User: The target is a peptidase metallopeptidase domain-containing protein from unclassified Okeania.

Target sequence: MYDILSGYTWDDIGVTYGFNTNVPIEMREKFHKAADDITGKTRLTLTESPTPDIFIGFADTQGFLALAHYPGEFLISGDIFLSPELLQQPERYQDFVVIHEFGHALGLGHTDRQDSVMTDNLTGMGVEQMSTQLTPLDTWAIETSYRDIVG

Starting binder: KENRNFEYIKSKELKSKDDFKELGLDLDDDIVKKLGLDEIHKVIGSRSDEDKISFSIFHPEKKKMYILEKPKDSSKPPKISTPKNSPDYAAI

Here is the predicted structure of the unmutated complex.
């Protein structure tokens, strides 16, 4: 059974993100767009910081387009690692990966439902069918996870 | 705060307890055995501040990520996340 609710959250609804110097401006803009979508649809506020909770950078992601840690008390908790191969993907696929990894960094696990940015089930999906903004399921998952967290 | 490190290192293979020791991680045998750290692992990145260093470690065969965080105070043991605390991946 998939569980989109991992049980791990930040301890504040104000969450910060930021970038390693190796992340180009066009990729940073995709994260900003995803952060704005999340901020606009949930109780969370995602803002850029030079000393972020969620640090985003290119790394050797071992064959994956991206990897992320769940929220936690470790310095590297919530960090997002991107493959340079991500830049070679169609734009919509890049947008899907970006918001998907933000979802992980906010404490969302996978679901097999295709009407979620957290889906790991791409069977029969073309790129144009991928979600690039929070869906109602994603919004519910974030609101449920952060129900008892105050700002 | 002024001492925080936000750069990721390039991947490095870790095949033994000695490889972890080169990173400044002098792990006891119980931790090495419980987490299978004597198997091949890759460091994806690290962050540090004045008090501690945190490493992201990937197990290529199990496709799981771990965090291993070492206090700079050598009298304190390192802390390790479990595999269930890390997302698997976002790949297509």
């Amino acid at each position: 059974m998939y569980d989109i609710l991992s049980g791990y959250t930040w301890d504040d609804i104000g969450v910060t993100y930021g970038f390693n110097t190796n992340v180009p401006i066009e990729m940073r803009e995709k994260f900003h767009k995803a952060a704005d979508d999340i901020t606009g649809k949930t109780r969370l506020t995602l803002t850029e910081s030079p000393t972020p909770d969620i640090f985003i950078g290119f790394a050797d992601t071992q064959g994956f387009l991206a990897l992320a840690h769940y929220p936690g008390e470790f310095l590297i908790s919530g960090d997002i690692f991107l493959s340079p191969e991500l830049l070679q993907q169609p734009e919509r696929y890049q947008d899907f990966v970006v918001i998907h990894e933000f979802g992980h960094a906010l404490g969302l696990g996978h679901t097999d439902r295709q009407d979620s940015v957290m889906t790991d089930n791409l069977t029969g999906m073309g790129v144009e069918q991928m979600s690039t903004q929070l869906t109602p399921l994603d919004t519910w998952a974030i609101e449920t996870s952060y129900r008892d967290i105050v700002g | 705060k002024e001492n925080r490190n936000f750069e990721y290192i390039k991947s490095k293979e870790l095949k033994s307890k000695d490889d972890f020791k080169e990173l400044g991680l002098d792990l006891d045998d119980d931790i090495v055995k419980k987490l299978g750290l004597d198997e091949i692992h890759k460091v994806i990145g690290s962050r540090s501040d004045e008090d501690k260093i945190s490493f992201s470690i990937f197990h290529p065969e199990k496709k799981k990520m771990y965090i291993l965080e070492k206090p700079k105070d050598s009298s304190k043991p390192p802390k390790i996340s479990t595999p269930k605390n890390s997302p698997d991946y976002a790949a297509i």

Model: Every structure and binding effect here is computed, not measured.

User: Does Y89I increase predicted binding, decrease it or leave it unchanged?

Model: Essentially unchanged, so the starting design remains the current lead. The binder's loop residue Tyr89 packs on target Phe64, and its backbone hydrogen-bonds to target His110. Isoleucine only grazes Phe64, suggesting those contacts are dispensable.

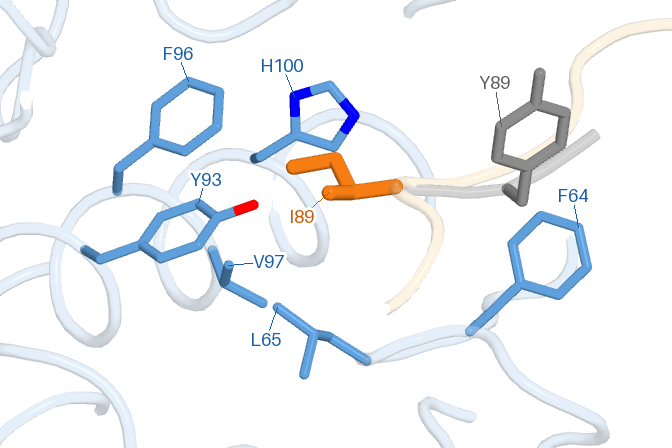
Y89I near target Phe64, Phe96 and His100, with the old side chain gray, the new one orange and target residues blue. Here and below, any dashes link polar atoms that lie close in one sampled model; the text goes by what most predictions agree on, which may be fewer bonds.

User: A91P and the current lead are predicted to bind about equally: true or false?

Model: True, so the lead stays. In the binder's tail, Ala91 only brushes the target and proline makes no steady contact. Binder Ile92 loses its backbone hydrogen bond to target Tyr93, while binder Asp88 gains a bond to target His110, perhaps compensating.

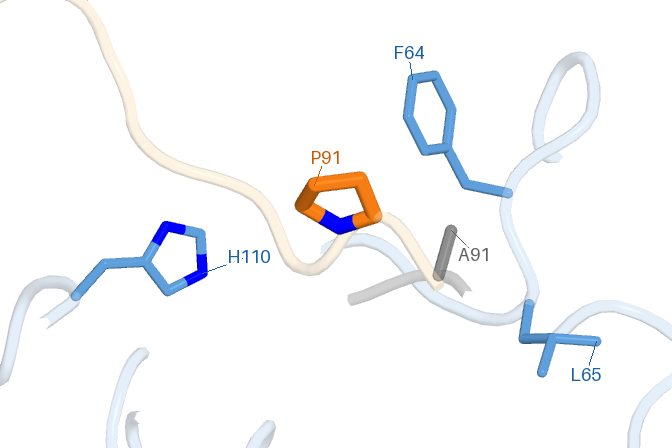
A91P beside target Phe64, Leu65 and His110.

User: Is the candidate with Y8R, E69A, N85K and P87A predicted to be better, worse or tied?

Model: Worse, so it is dropped. Arg8 loses the tyrosine's packing on target Phe55, Gly57 and Phe81. Ala69 loses the hydrogen bond to target Leu75's backbone. Lys85 moves from target Tyr8 to Leu5 and Ser6, and Ala87 gives up target Ala68 and His104. Any of these could contribute.

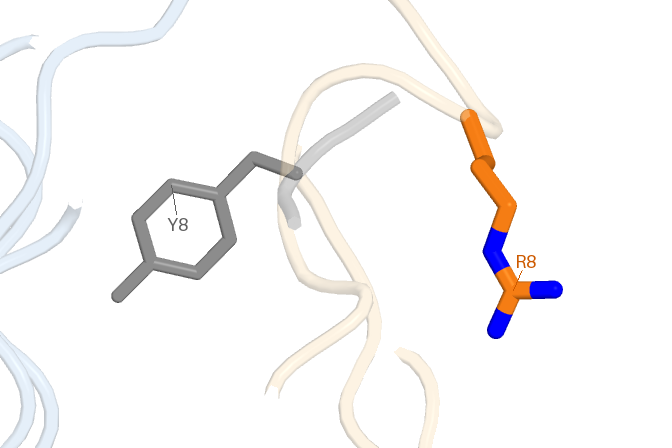
Y8R, with no target residue close enough to draw.

User: Is N85D expected to keep, gain or lose binding?

Model: Likely to keep it, leaving the lead in place. The loop asparagine hydrogen-bonds to target Tyr8, whereas aspartate bonds through its backbone to target Tyr70. The exchange appears neutral.

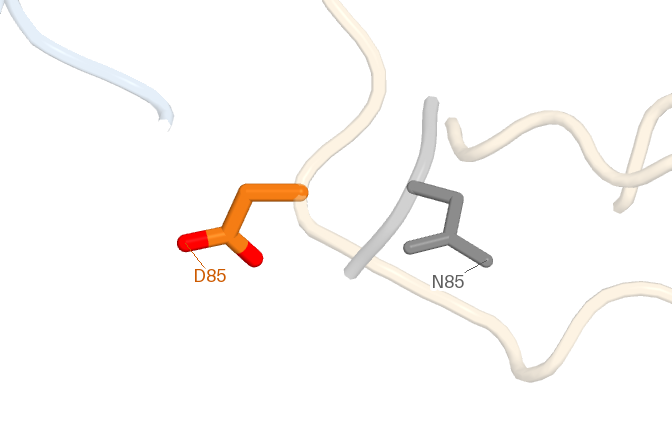
N85D, with no target residue within drawing range.

User: How would you classify the predicted effect of Y8S on binding?

Model: About unchanged, and the lead stands. On the binder's first strand, serine loses the ring's packing on target Phe55, Gly57 and Phe81. That loss alone therefore seems insufficient to explain the setback in the candidate containing Y8R.

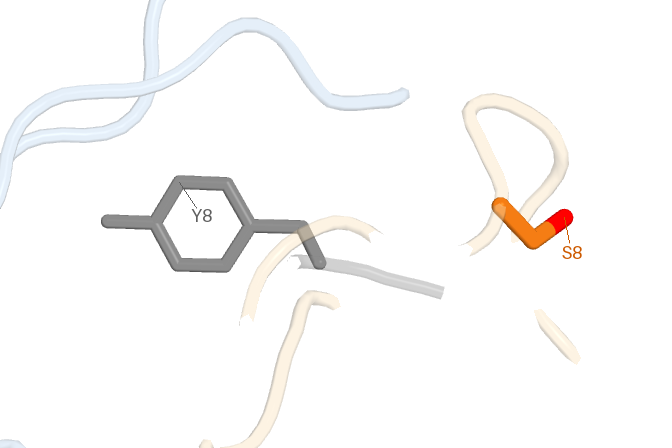
Y8S, with no target residue near enough to show.

User: True or false: F6H, I44M and E69T together leave predicted binding about equal?

Model: False; it is worse, and the lead stays. Binder His6 still packs on target Phe55, and Met44 adds target Thr61 and Leu67 to its Phe81 contact. But Thr69, like alanine earlier, loses the bond to target Leu75's backbone, and binder Ser11 loses its bond to target Asp60. These losses may outweigh the extra packing.

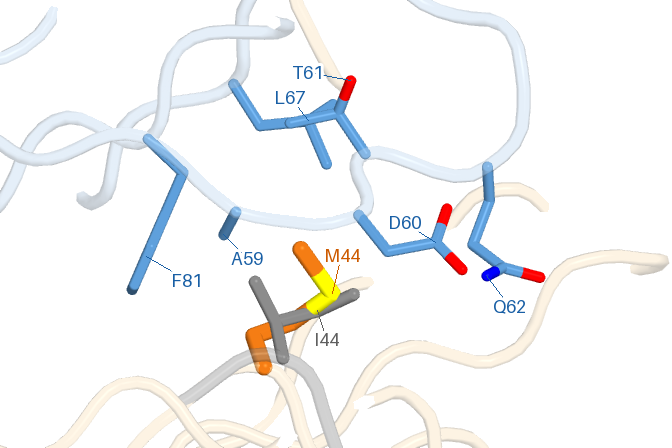
I44M among target Thr61, Leu67 and Phe81.

User: Better, worse or a tie in the predictions: I9L, K42Y, I44L and Y89F?

Model: Better, and this becomes the current lead. On the binder's third strand, Leu44 reaches target Leu67 as well as Phe81, while Tyr42 packs on target Gln62 without lysine's hydrogen bond. Phe89 shifts from target Phe64 to Leu122, and Leu9 makes no steady contact. Better hydrophobic fit is plausible, but no single substitution can be credited.

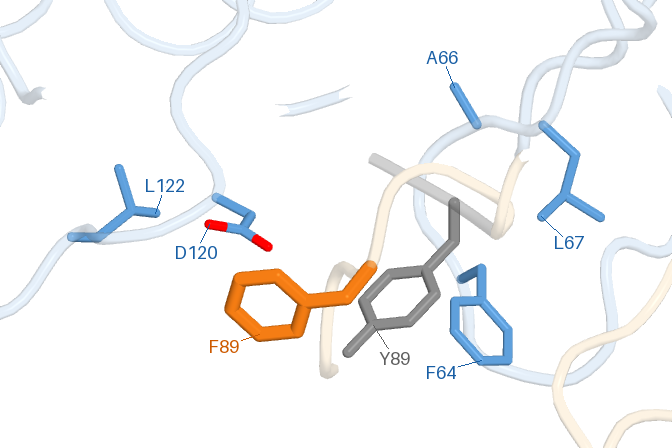
Y89F near target Phe64, Asp120 and Leu122.

User: Should E7L, M65L and I80L together keep, gain or lose binding?

Model: A gain is predicted, and all three are carried forward. On the first strand, Glu7 has no steady contact, but leucine packs on target Gly57 and Phe81, a nonpolar surface that should suit it. Binder Leu65 keeps target Ala68 and His69 while losing Leu67 and Phe81, and position 80 still only skims target Phe74. Leu7 is the likeliest contributor, though it is not isolated.

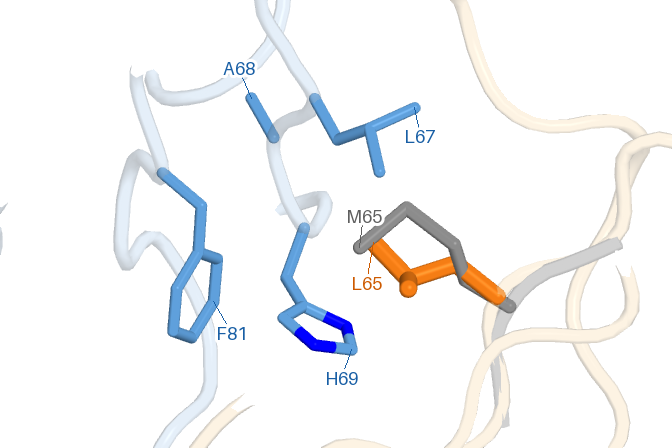
M65L beside target Leu67, Ala68, His69 and Phe81.

User: Is predicted binding increased, decreased or unchanged with L7T, L44M, K84Y and A91D?

Model: Decreased, so the lead is retained. Thr7 loses the packing on target Gly57 and Phe81, and Asp91 loses a backbone hydrogen bond with target Gly63. Met44 picks up target Leu67 and Tyr84 packs on target His69 and Tyr70, apparently without making up the difference.

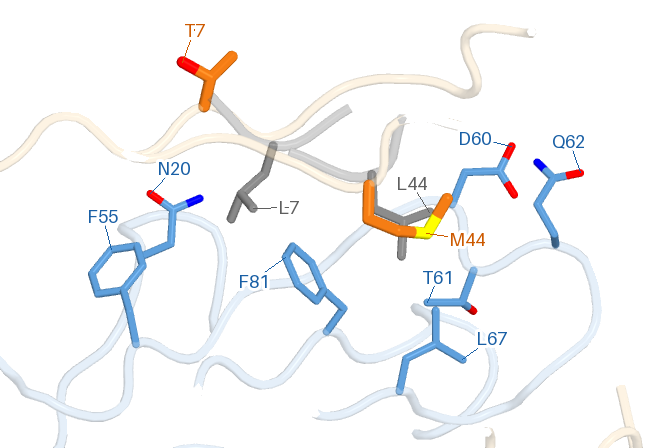
L44M and L7T near target Phe55, Leu67 and Phe81.

User: The candidate with N3M, S46Y, E69L and N85M matches the lead in predicted binding: true or false?

Model: False; it is far worse and is discarded. The model cannot place it reliably, so there are no new contacts to interpret. Leucine cannot make Glu69's side-chain hydrogen bond, and tyrosine may be too bulky where Ser46 lies near target Ile76, but both are conjectures.

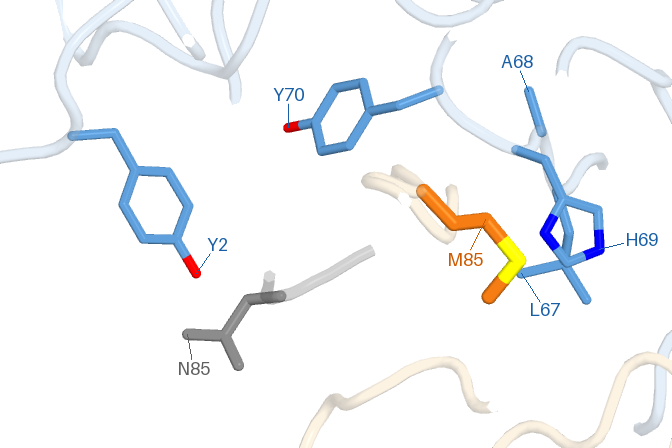
N85M laid onto the lead's pose, near target Tyr2, His69 and Tyr70.

User: Which predicted label fits L7V, S46V, R47M and P87N: better, worse or tie?

Model: Worse, and none is kept. Val7 loses contact with the target. On the third strand, Met47 preserves arginine's packing on target Phe55, Leu75 and Ile76, but not its salt bridge to Asp79 or hydrogen bond to Pro52's backbone. Binder positions 46 and 87 remain marginal, so the changes at 7 and 47 are the likelier causes.

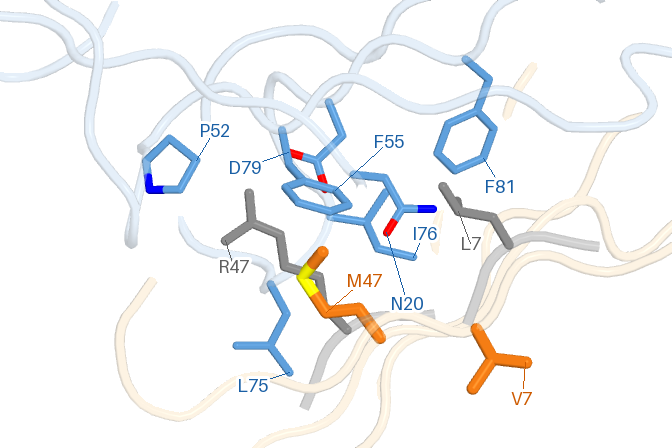
R47M and L7V near target Pro52, Phe55, Asp79 and Phe81.

User: With K63R, Y66H and A90S, is binding expected to be kept, gained or lost?

Model: Likely kept, with no change of lead. Binder Arg63 packs on target Phe64 as lysine does, and His66, like tyrosine, scarcely meets target His69. Ser90 settles against Phe64 without evident benefit.

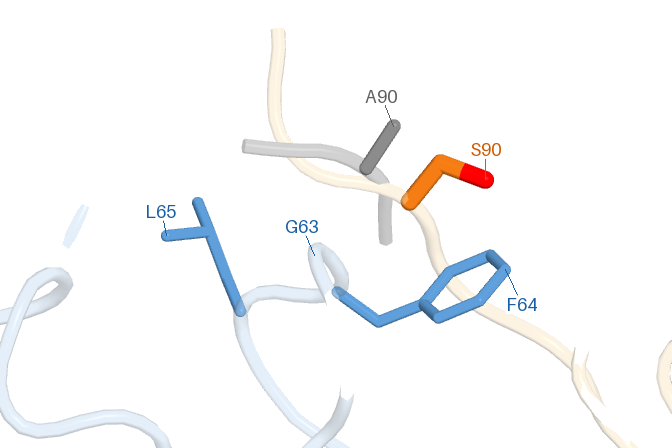
A90S beside target Gly63, Phe64 and Leu65.

User: How is the predicted effect of L7E, L9F, L80I and F89Y classified?

Model: Binding decreases, and the lead holds. Glu7 again has no steady contact, while positions 9 and 80 stay peripheral. In the lead, binder Phe89 packs on target Phe96 and His100 and forms a backbone hydrogen bond with target Leu65; tyrosine keeps only Phe96. Its hydroxyl may fit poorly here, though losing Leu7 could also explain the result.

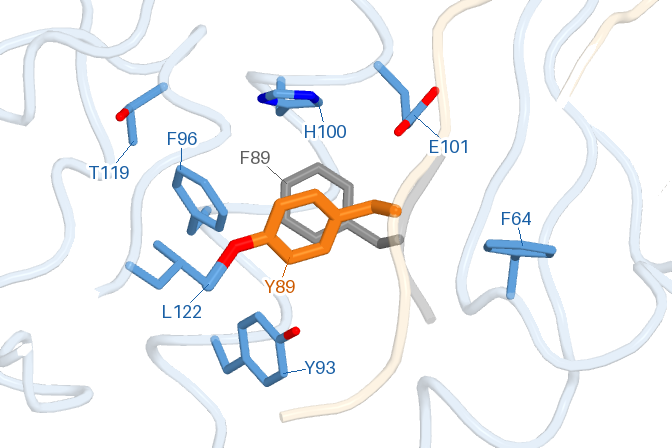
F89Y among target Phe96, His100 and Glu101.

User: True or false: L7H, R47W, S81V and D88L give about the same predicted binding as the lead?

Model: False; this candidate is worse and is set aside. His7 loses leucine's packing, and Trp47 retains only target Leu75, forfeiting the Asp79 salt bridge. Binder Glu69 also loses its bond to Leu75. Val81 still packs on target Phe74, and Leu88 gains target Leu67 and a backbone bond to His110, evidently too little to compensate.

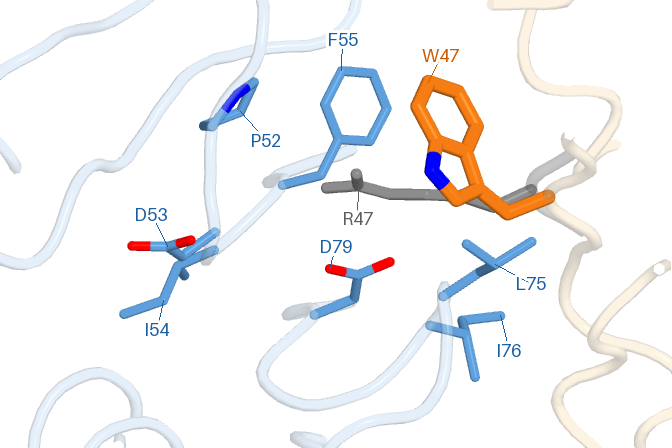
R47W near target Phe55, Leu75, Ile76 and Asp79.

User: Is D49N predicted to be better, worse or a tie?

Model: Better, and it becomes the current lead. This binder loop residue packs on target Leu75 before and after. Elsewhere, binder Leu65 gains target Leu67 while Arg47 loses target Phe55, so contacts do not clearly explain the gain. Removing a negative charge may help against this acidic target.

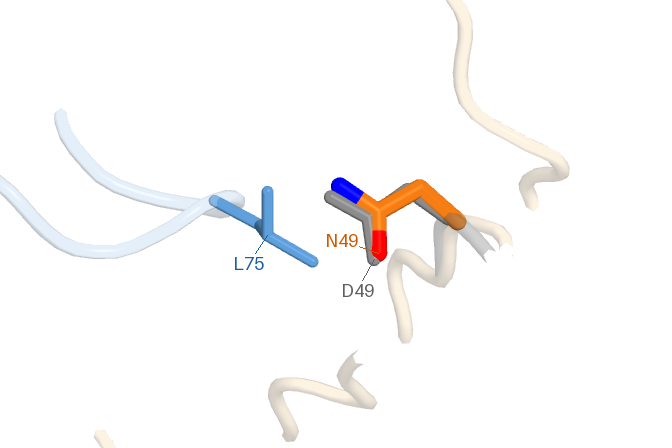
D49N beside target Leu75.

User: Which design is best overall?

Model: The one combining E7L, I9L, K42Y, I44L, D49N, M65L, I80L and Y89F. It is predicted to bind far better than the start, with a confidently modelled interface.

Final binder: KENRNFLYLKSKELKSKDDFKELGLDLDDDIVKKLGLDEIHYVLGSRSNEDKISFSIFHPEKKKLYILEKPKDSSKPPKLSTPKNSPDFAAI

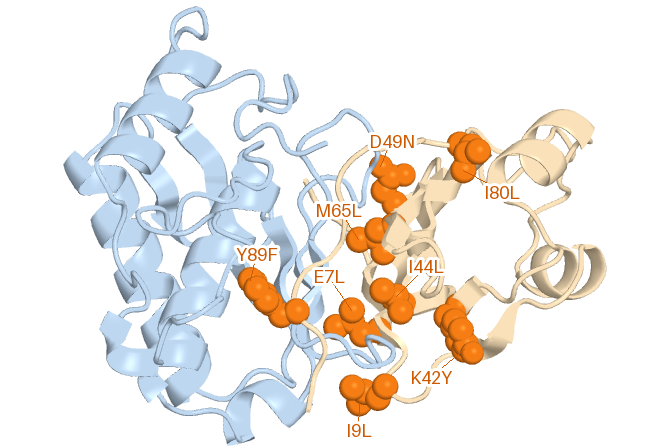
The final complex, with the target pale blue, the binder pale orange and side chains that differ from the start as orange spheres.

User: What does this target want from a binder?

Model: The predictions favor hydrophobic side chains across its exposed nonpolar surface: binder Leu7 and Leu44 on target Phe81, Phe58 and Leu65 around target Leu67, Ile67 on target Phe74 and Ile76, and Phe89 against target Phe96, His100 and Leu122.

They also favor polar anchors: binder Arg47 paired with target Asp79, Glu69 bonded to target Leu75's backbone, and Ser11 and Ser56 bonded to target Asp60 and His69, respectively. At binder position 49, neutral asparagine is preferred to aspartate, the only gain traced to a single substitution.

Binder positions 8, 85 and 91 tolerate the single substitutions tried. The predictions argue against polar or smaller residues in place of Leu7, and against giving up the polar contacts of Arg47 or Glu69. Every candidate replacing one of those three fares worse, although always with other substitutions alongside.